# Tuning an antibody against a DUF3791 protein

The starting design was an antibody Fv modelled against a DUF3791 domain-containing protein from Eubacteriales, sitting across a short target loop and the helices around it.

Target: MTDTLAFKAFCFEAYKAEKNLNGREAMRIFKEYGVLDYLGKFYDVLHTTGREYMIEDIDKFIEARKRA

Starting design: VH: EVQLVESGGGLVQPGGSLRLSCAASGFTLSSYIMHWVRQAPGKGLEWVASIRPSRGTIYYADSVKGRFTISADTSKNTAYLQMNSLRAEDTAVYYCARGPGPDSGGYSNGIYWGQGTLVTVSS VL: DIQMTQSPSSLSASVGDRVTITCRASQSIYFFLAWYQQKPGKAPKLLIYSASNLQSGVPSRFSGSRSGTDFTLTISSLQPEDFATYYCQQFYSSPYTFGQGTKVEIK

Modelled complex:
């Protein structure tokens, strides 16, 4: 299907696993802070950094949005 | 122009120490993930360590963990590899490399490598 | 640690040949794989990132593909400047391991 959709699904599952969250908790966070739109917008950059550094990028995006 | 210049290699006895430097120009080092990769004479590439200077996130290969320390001084735009308790199997050309940037506005899809610096660990 | 097994270890080919090099990961690494070219006495050069994306400035005769844990670098029509050693590297989980390399020689 689309590479962007597969990337978003991968990032969701990776974030959920890394944070020891259930699907409801992880989706709440992703929806509240617009993470899926962020992943789509910055796909070309994010999918090349490595999984561990990519999760760090997601964390920092969420953290910045919490303070706004 | 992006450039990476390694220095600090040389001949050292087993158990000794060396500090390698990777001086960066043409980009802001703190915007990228930096890597050290080594290649023993006549052998393949072996990843050694990485650092994201903006967040201080570091990973090491098991073969160097506890003996090597990667760091960055953003004021000098320079990355370092402190190598302690050196062994004969650490003999290699050491490259620093700028990984693809995670920076949302300044992504470069090029990985840029330095010229390498030779470390020889021999009695 | 994730092992990356390259095949073949070396090959001989003529200018104009289609050349295929494979890396197999010991576990799923999704798209977190890069391909490099290295010539004697030189630092490696990135060819392909994220399994299938051609790096800027790399000729279009180079391509990458993925099937499960098998990754393939293809040179559609080998040129004299393509004689080199090629490496894959995974970026899924540290340590970010390389394959052992594939030397491409002129026949």
């Amino acid at each position: 299907m689309t590479d962007t959709l597969a990337f978003k699904a991968f990032c969701f599952e990776a974030y959920k696993a890394e944070k020891n969250l259930n699907g409801r908790e992880a989706m709440r966070i992703f929806k509240e802070y617009g993470v899926l739109d962020y992943l789509g917008k910055f796909y070309d950059v994010l999918h090349t950094t490595g999984r561990e550094y990519m999760i760090e990028d997601i964390d920092k995006f969420i953290e910045a949005r919490k303070r706004a | 122009e992006v450039q990476l210049v390694e220095s600090g290699g040389g001949l050292v006895q087993p158990g000794g120490s060396l500090r390698l430097s990777c001086a960066a120009s043409g980009f802001t080092l703190s915007s990228y993930i930096m890597h050290w990769v080594r290649q023993a004479p006549g052998k393949g590439l072996e990843w050694v360590a990485s650092i994201r200077p903006s967040r201080g996130t570091i990973y090491y290969a098991d073969s160097v963990k506890g003996r090597f320390t990667i760091s960055a001084d953003t004021s000098k735009n320079t990355a370092y590899l402190q190598m302690n308790s050196l062994r004969a199997e650490d003999t290699a050309v050491y490259y620093c490399a700028r990984g693809p940037g995670p920076d949302s506005g300044g992504y470069s899809n090029g990985i840029y490598w330095g010229q390498g610096t030779l470390v020889t660990v021999s009695s | 640690d994730i092992q990356m097994t390259q095949s073949p270890s070396s090959l001989s080919a003529s200018v104009g040949d289609r050349v295929t090099i494979t890396c197999r990961a010991s576990q799923s690494i999704y798209f977190f794989l890069a391909w490099y070219q290295q010539k004697p006495g030189k630092a490696p050069k990135l060819l392909i990132y994220s399994a299938s994306n051609l790096q800027s400035g790399v000729p279009s005769r180079f391509s990458g593909s993925r099937s499960g844990t098998d990754f393939t670098l293809t040179i559609s029509s080998l040129q004299p400047e393509d004689f080199a050693t090629y490496y894959c590297q995974q970026f899924y989980s540290s340590p970010y391991t390389f394959g052992q390399g594939t030397k491409v020689e002129i026949k």

All structures and effects described here came from computational assessment of the interface, not from experiments. Antibody residues carry H: for the heavy chain or L: for the light chain, target residues have no prefix, and numbering runs sequentially along each chain.

The heavy chain surrounded Y53 with H:I33, H:S50, H:R52, H:T57 and H:Y59, while H:R52 also formed salt bridges with E56 and D57. The light chain gathered the aromatic rings of L:Y30, L:F31, L:F32 and L:Y92 around F10, and its third binding loop, CDR-L3, hydrogen-bonded to R51 and E52. This design was the first baseline.

## 1. H:Y59→F

Removing the hydroxyl with H:Y59→F left predicted binding about the same. Either ring lay against E52 and Y53, suggesting that the ring mattered more than the hydroxyl at this CDR-H2 position. The hydrogen bond from H:S50 to Y53 disappeared at no evident cost, and the baseline kept its tyrosine.

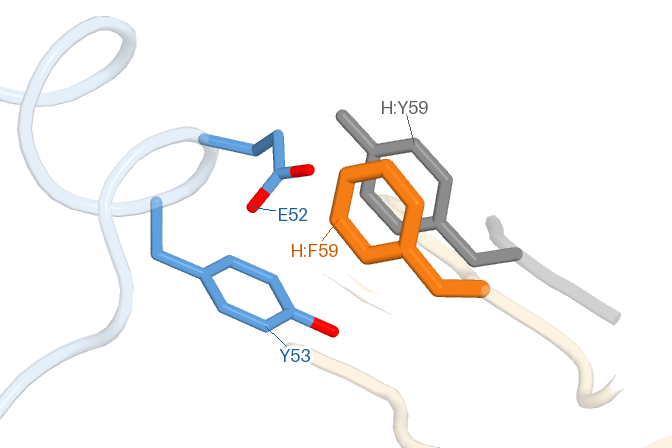
H:Y59→F beside E52 and Y53, with the old side chain in gray, the new one in orange and target residues in blue. Throughout, dashed lines are the polar contacts of just the one model drawn; the description keeps to bonds found in a majority of the models.

## 2. L:F31→Q

L:F31→Q, in CDR-L1, made a poorer predicted binder. Phenylalanine had nestled against F7, F10 and H47, whereas glutamine only grazed D3 and H47. A flexible, polar amide was probably a poor substitute for a ring on this aromatic patch.

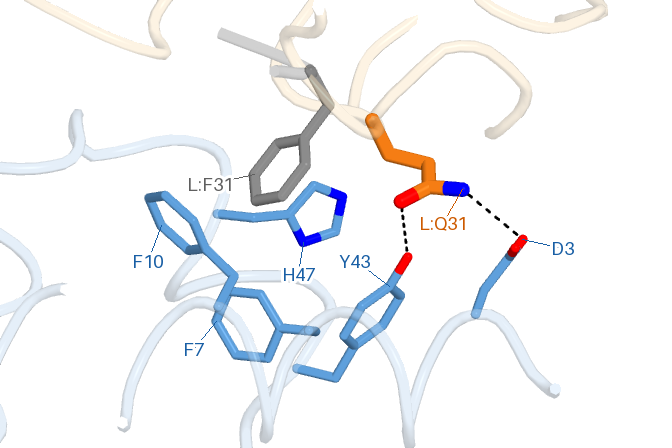
L:F31→Q with target residues D3, F7, F10, Y43 and H47.

## 3. H:I33→A and H:S104→G

With H:I33→A and H:S104→G together, predicted binding was far weaker. The variant could not be placed reliably on the target, so its contacts are unknown. H:I33 in CDR-H1 had rested against T49 and Y53, while H:S104 in CDR-H3 had no lasting contact. Lost hydrophobic bulk is a plausible cause, though glycine may also have loosened CDR-H3.

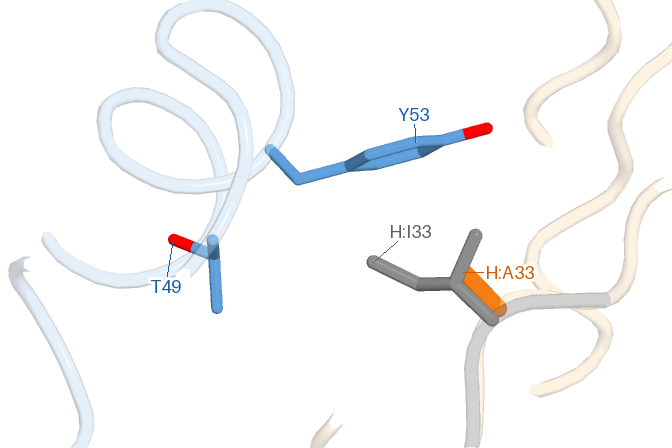
H:I33→A near T49 and Y53.

## 4. L:S94→D

Introducing an acid into CDR-L3 with L:S94→D weakened predicted binding. The serine's backbone had hydrogen-bonded to E52, and no dependable binding geometry emerged for the aspartate variant. Repulsion between neighbouring negative charges is a likely explanation.

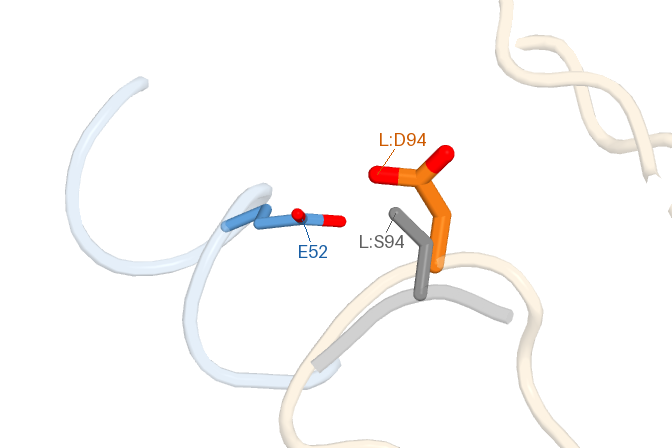
L:S94→D next to E52.

## 5. H:S104→I and L:S50→I

The variant carrying H:S104→I and L:S50→I was a poorer predicted binder. Neither residue at H:104 engaged the target consistently. In CDR-L2, isoleucine still touched H47 but lacked the serine's hydrogen bond to its backbone. That loss may have outweighed a new contact between H:Y107 and D44, although neither mutation was tested alone.

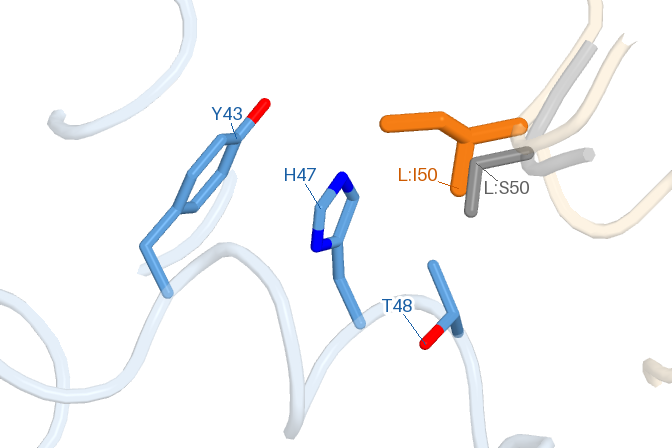
L:S50→I with Y43, H47 and T48.

## 6. H:I33→G, H:R55→K and H:Y107→F

Combining H:I33→G, H:R55→K and H:Y107→F made predicted binding much weaker, with no trustworthy placement on the target. Previously, H:I33 had met T49 and Y53, H:R55 had formed a salt bridge with D57, and H:Y107 had brushed D44 and V45. Shrinking H:I33 had again accompanied a large loss, which casts suspicion on that mutation without isolating it.

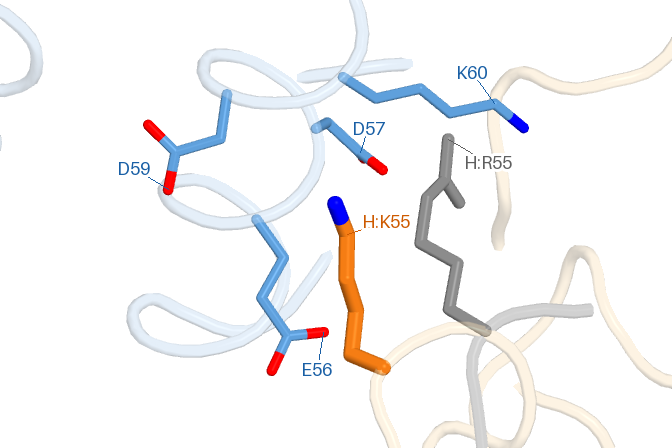
H:R55→K among E56, D57, D59 and K60.

## 7. H:S50→R and H:I51→A

The adjacent CDR-H2 mutations H:S50→R and H:I51→A produced a far poorer predicted binder. The small serine had sat against Y53 and hydrogen-bonded to it, while H:I51 hardly reached it. Arginine may have crowded the space that Y53 occupied, but the modelled complex was too uncertain to show this.

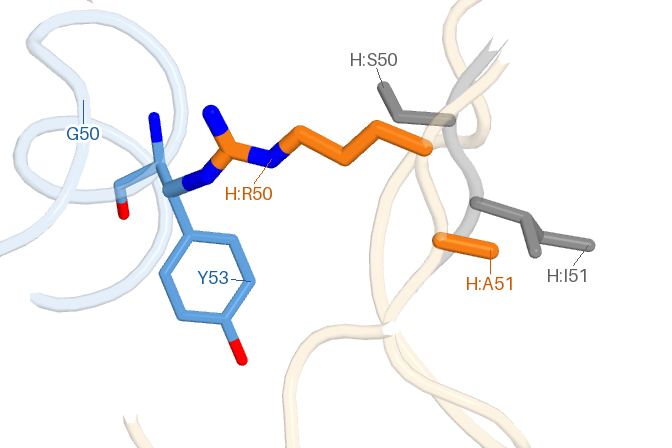
H:S50→R and H:I51→A beside G50 and Y53.

## 8. H:P102→V

Predicted binding grew stronger with H:P102→V, and this variant became the baseline. Proline had contacted T49, whereas valine leaned against V45. Elsewhere in CDR-H3, H:Y107 settled onto D44 and hydrogen-bonded to it, and H:N109 reached T48, although H:S50 in CDR-H2 lost its hydrogen bond to Y53. Removing proline's backbone constraint may have let the loop fit more closely along the helix.

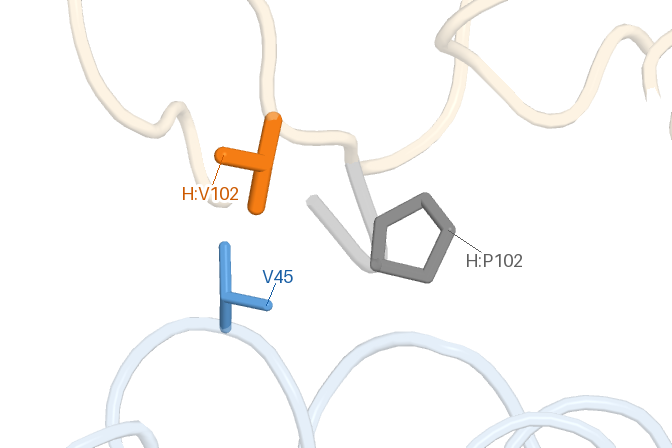
H:P102→V near V45, with the old binder superimposed on the new pose.

## 9. H:I51→L, L:F31→W and L:Y49→G

Together, H:I51→L, L:F31→W and L:Y49→G gave a better predicted binder, and all three were carried forward. Tryptophan preserved the contacts with F7 and F10 and added a hydrogen bond to the H47 backbone, something its ring NH allows. The framework mutation L:Y49→G gave up contact with T48, while leucine at H:51 only skimmed Y53, as isoleucine had. Tryptophan offers the most visible explanation, but the gain belongs to the set.

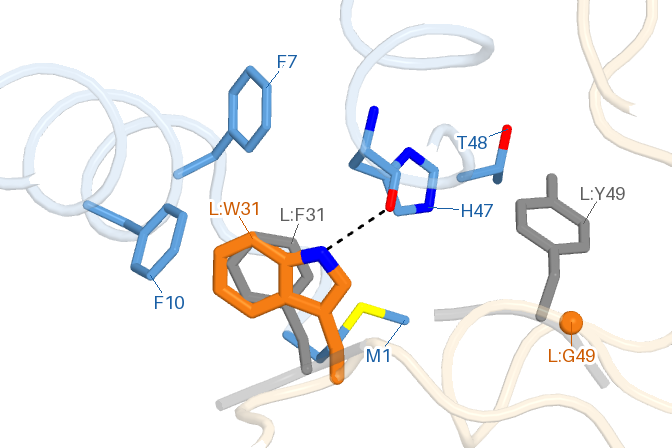
L:F31→W and L:Y49→G with M1, F7, F10, H47 and T48.

## 10. L:F91→N

L:F91→N made little difference to predicted binding and was not adopted. This CDR-L3 position kept its backbone-to-backbone hydrogen bond with R51, which needs no particular side chain. Asparagine added contact with G50 and a hydrogen bond to the T48 backbone. Meanwhile, L:S50 gained a hydrogen bond to H47 and L:W31 lost its own, so the changes may have cancelled out.

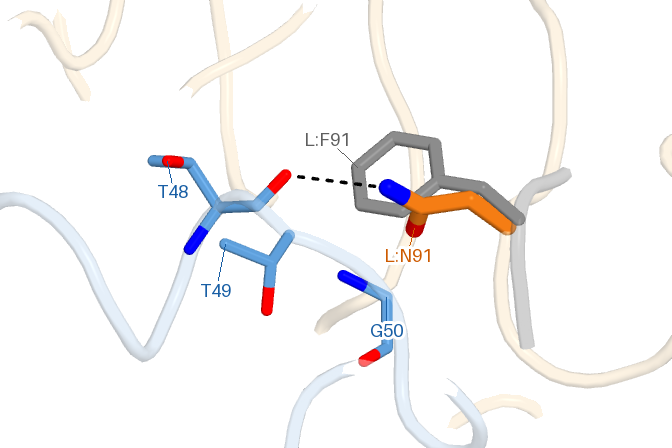
L:F91→N alongside T48, T49 and G50.

## 11. H:R55→L and L:N53→D

Pairing H:R55→L with L:N53→D strengthened predicted binding, and both joined the baseline. By this stage H:R55 lay against E56 and K60 without its original salt bridge to D57. Leucine kept those contacts while removing a positive charge near K60. In CDR-L2, aspartate retained asparagine's hydrogen bond to H47, perhaps as a better acceptor. The H:L51 backbone also gained a hydrogen bond to Y53. Either mutation, or both, could have been responsible.

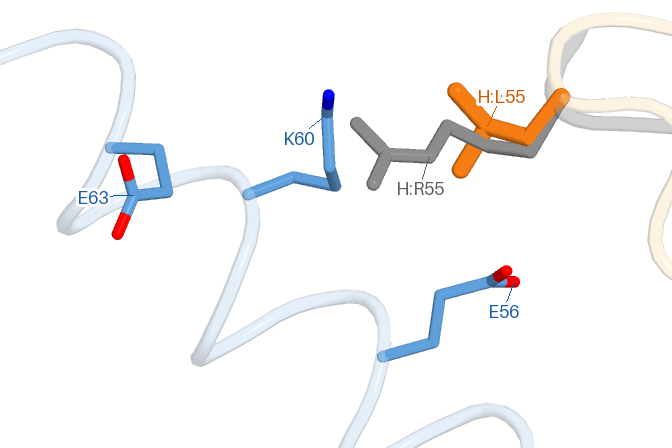
H:R55→L with E56, K60 and E63.

## 12. H:G101→N, L:F91→N and L:S93→N

Three asparagines, from H:G101→N, L:F91→N and L:S93→N, left predicted binding weaker. L:N91 touched G50 and kept the backbone bond with R51, L:N93 turned a glancing contact with R51 into a hydrogen bond, and H:101 stayed at the fringe of V45. H:P100 gained contact with T49, while H:L51 lost its bond to Y53. These mixed changes do not clearly explain the decline.

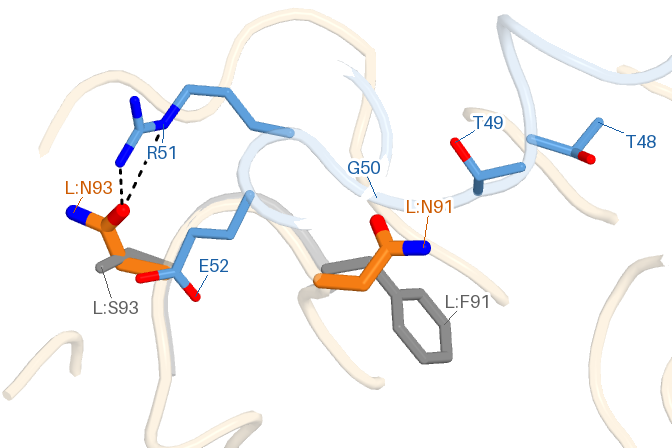
L:F91→N and L:S93→N beside the target stretch from T48 to E52.

## 13. H:G101→N and L:F91→N

H:G101→N and L:F91→N, with L:S93 left intact, also made a poorer predicted binder. L:N91 again added contact with G50, and H:N101 scarcely met V45. H:P100 shifted from T48 to T49, and H:D103 gained a salt bridge with K60. Since L:F91→N alone had been neutral, albeit on an earlier baseline, H:G101→N is the likelier cause. CDR-H3 may need glycine's backbone freedom there.

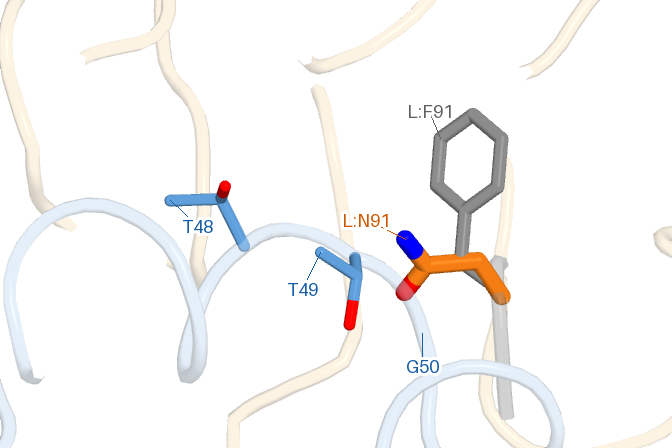
L:F91→N near T48, T49 and G50.

## 14. L:W31→G and L:S94→A

Predicted binding became far weaker after L:W31→G and L:S94→A. Glycine surrendered the contacts with F7 and F10 and the bond to the H47 backbone. Alanine kept the backbone bond to E52 but lost the one made by serine's hydroxyl.

The disturbance spread: H:N109 let go of D44 and T48, L:S50 touched H47 without bonding to it, and L:D53 came near the like-charged D44, although H:V102 gained contact with F42. Given the L:F31→Q result, losing the ring probably contributed.

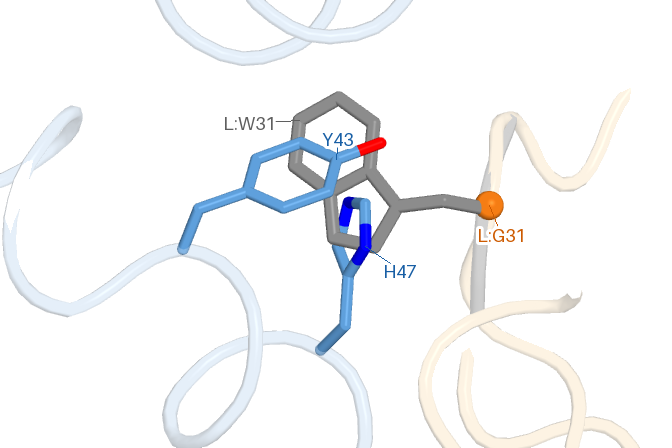
L:W31→G with Y43 and H47, the old binder overlaid on the new pose.

## 15. L:F32→I and L:S50→G

A much poorer predicted binder resulted from L:F32→I and L:S50→G. The CDR-L1 phenylalanine had spanned F10, G50, R51 and M54, but isoleucine reached only F10. Glycine at L:50 lost the hydrogen bond to the H47 backbone and merely brushed T48. H:N109 also slipped off T48, while L:W31 picked up A6. Both mutations removed interactions, so both may have mattered.

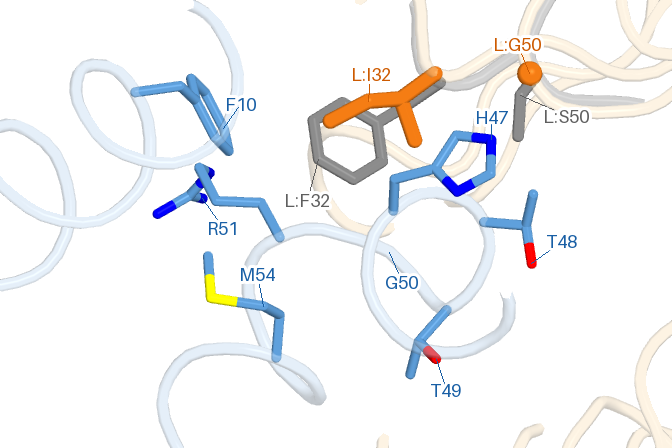
L:F32→I and L:S50→G with target residues including F10, H47, G50, R51 and M54.

## 16. H:L51→I, H:N109→M and L:F32→N

The combination of H:L51→I, H:N109→M and L:F32→N sharply weakened predicted binding. Restoring isoleucine at H:51 lost the backbone bond to Y53. Methionine lay against D44 and T48 without asparagine's bond to the D44 backbone, and L:N32 made only faint contacts where the ring had fitted closely. New contacts with T49 and T2 elsewhere did not compensate. Replacing L:F32 had again coincided with a large loss, though never on its own.

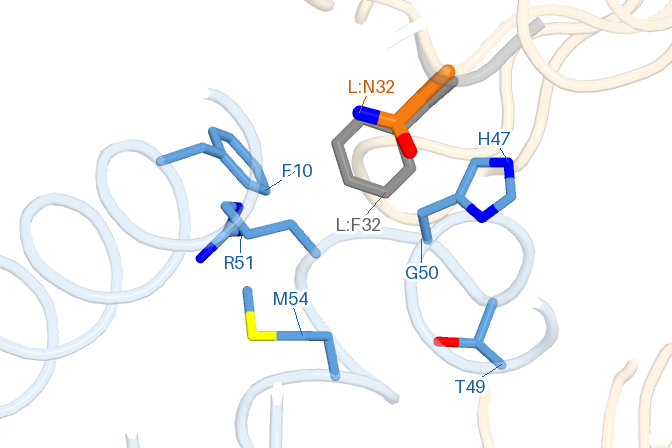
L:F32→N with F10, H47, T49, G50, R51 and M54.

## 17. H:T57→V

Exchanging a hydroxyl for a methyl group through H:T57→V gave weaker predicted binding. Valine preserved this CDR-H2 position's contacts with Y53 and E56 and its backbone bond to Y53, but could not hydrogen-bond to E56. The salt bridge from H:R52 to E56 vanished too, while H:I33 and H:P100 gained contact with T49. Because threonine and valine are so similar in shape, the hydroxyl appears to have supported a polar network around E56.

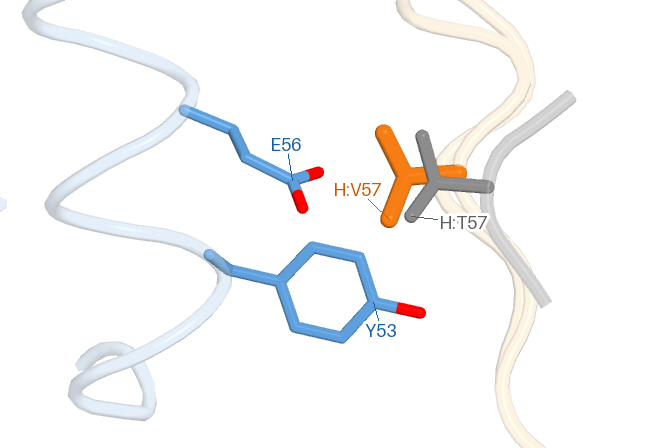
H:T57→V beside Y53 and E56.

## The resulting design

The best design was variant 11, carrying H:I51→L, H:R55→L, H:P102→V, L:F31→W, L:Y49→G and L:N53→D. It was a far better predicted binder than the starting design, with moderate confidence in the modelled interface.

Final design: VH: EVQLVESGGGLVQPGGSLRLSCAASGFTLSSYIMHWVRQAPGKGLEWVASLRPSLGTIYYADSVKGRFTISADTSKNTAYLQMNSLRAEDTAVYYCARGPGVDSGGYSNGIYWGQGTLVTVSS VL: DIQMTQSPSSLSASVGDRVTITCRASQSIYWFLAWYQQKPGKAPKLLIGSASDLQSGVPSRFSGSRSGTDFTLTISSLQPEDFATYYCQQFYSSPYTFGQGTKVEIK

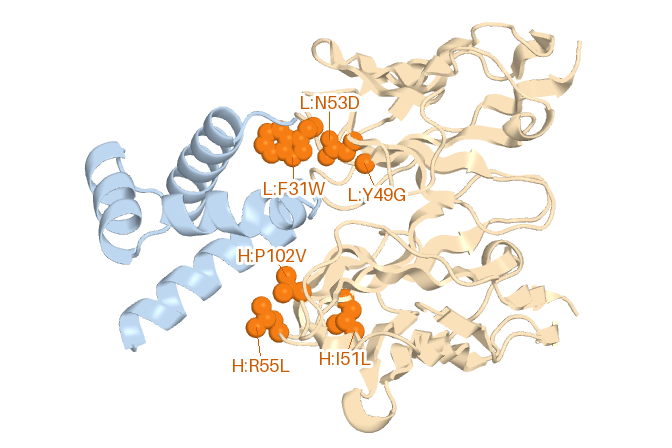
The whole final complex, with the target in pale blue, the binder in pale orange and side chains that differ from the start as orange spheres.

## What this target wants from a binder

On the light chain, the predictions favored large aromatic side chains: tryptophan at L:31 against F7 and F10, and phenylalanine at L:32 reaching from F10 to M54. Small polar residues suited the neighbouring surface, with L:S50 and L:D53 bonding to H47 and L:S94 to E52.

On the heavy chain, they favored a close enclosure for Y53, with hydrophobic bulk at H:33, a small residue at H:50 and a ring at H:59. H:R52 and the hydroxyl of H:T57 supplied polar partners for E56, while uncharged leucine at H:55 sat beside K60. In CDR-H3, valine was preferred to proline at H:102, meeting V45 as H:Y107 and H:N109 engaged D44.

The predictions argued against an acid facing E52, losing the ring at L:31 and removing the hydroxyl at H:57. Less directly, because the mutations came in groups, they also disfavored shrinking H:I33, enlarging H:S50 or H:G101, and replacing L:F32 or L:S50. Several poorer predicted binders gained new contacts, so an added interaction was worth judging alongside whatever had been given up for it.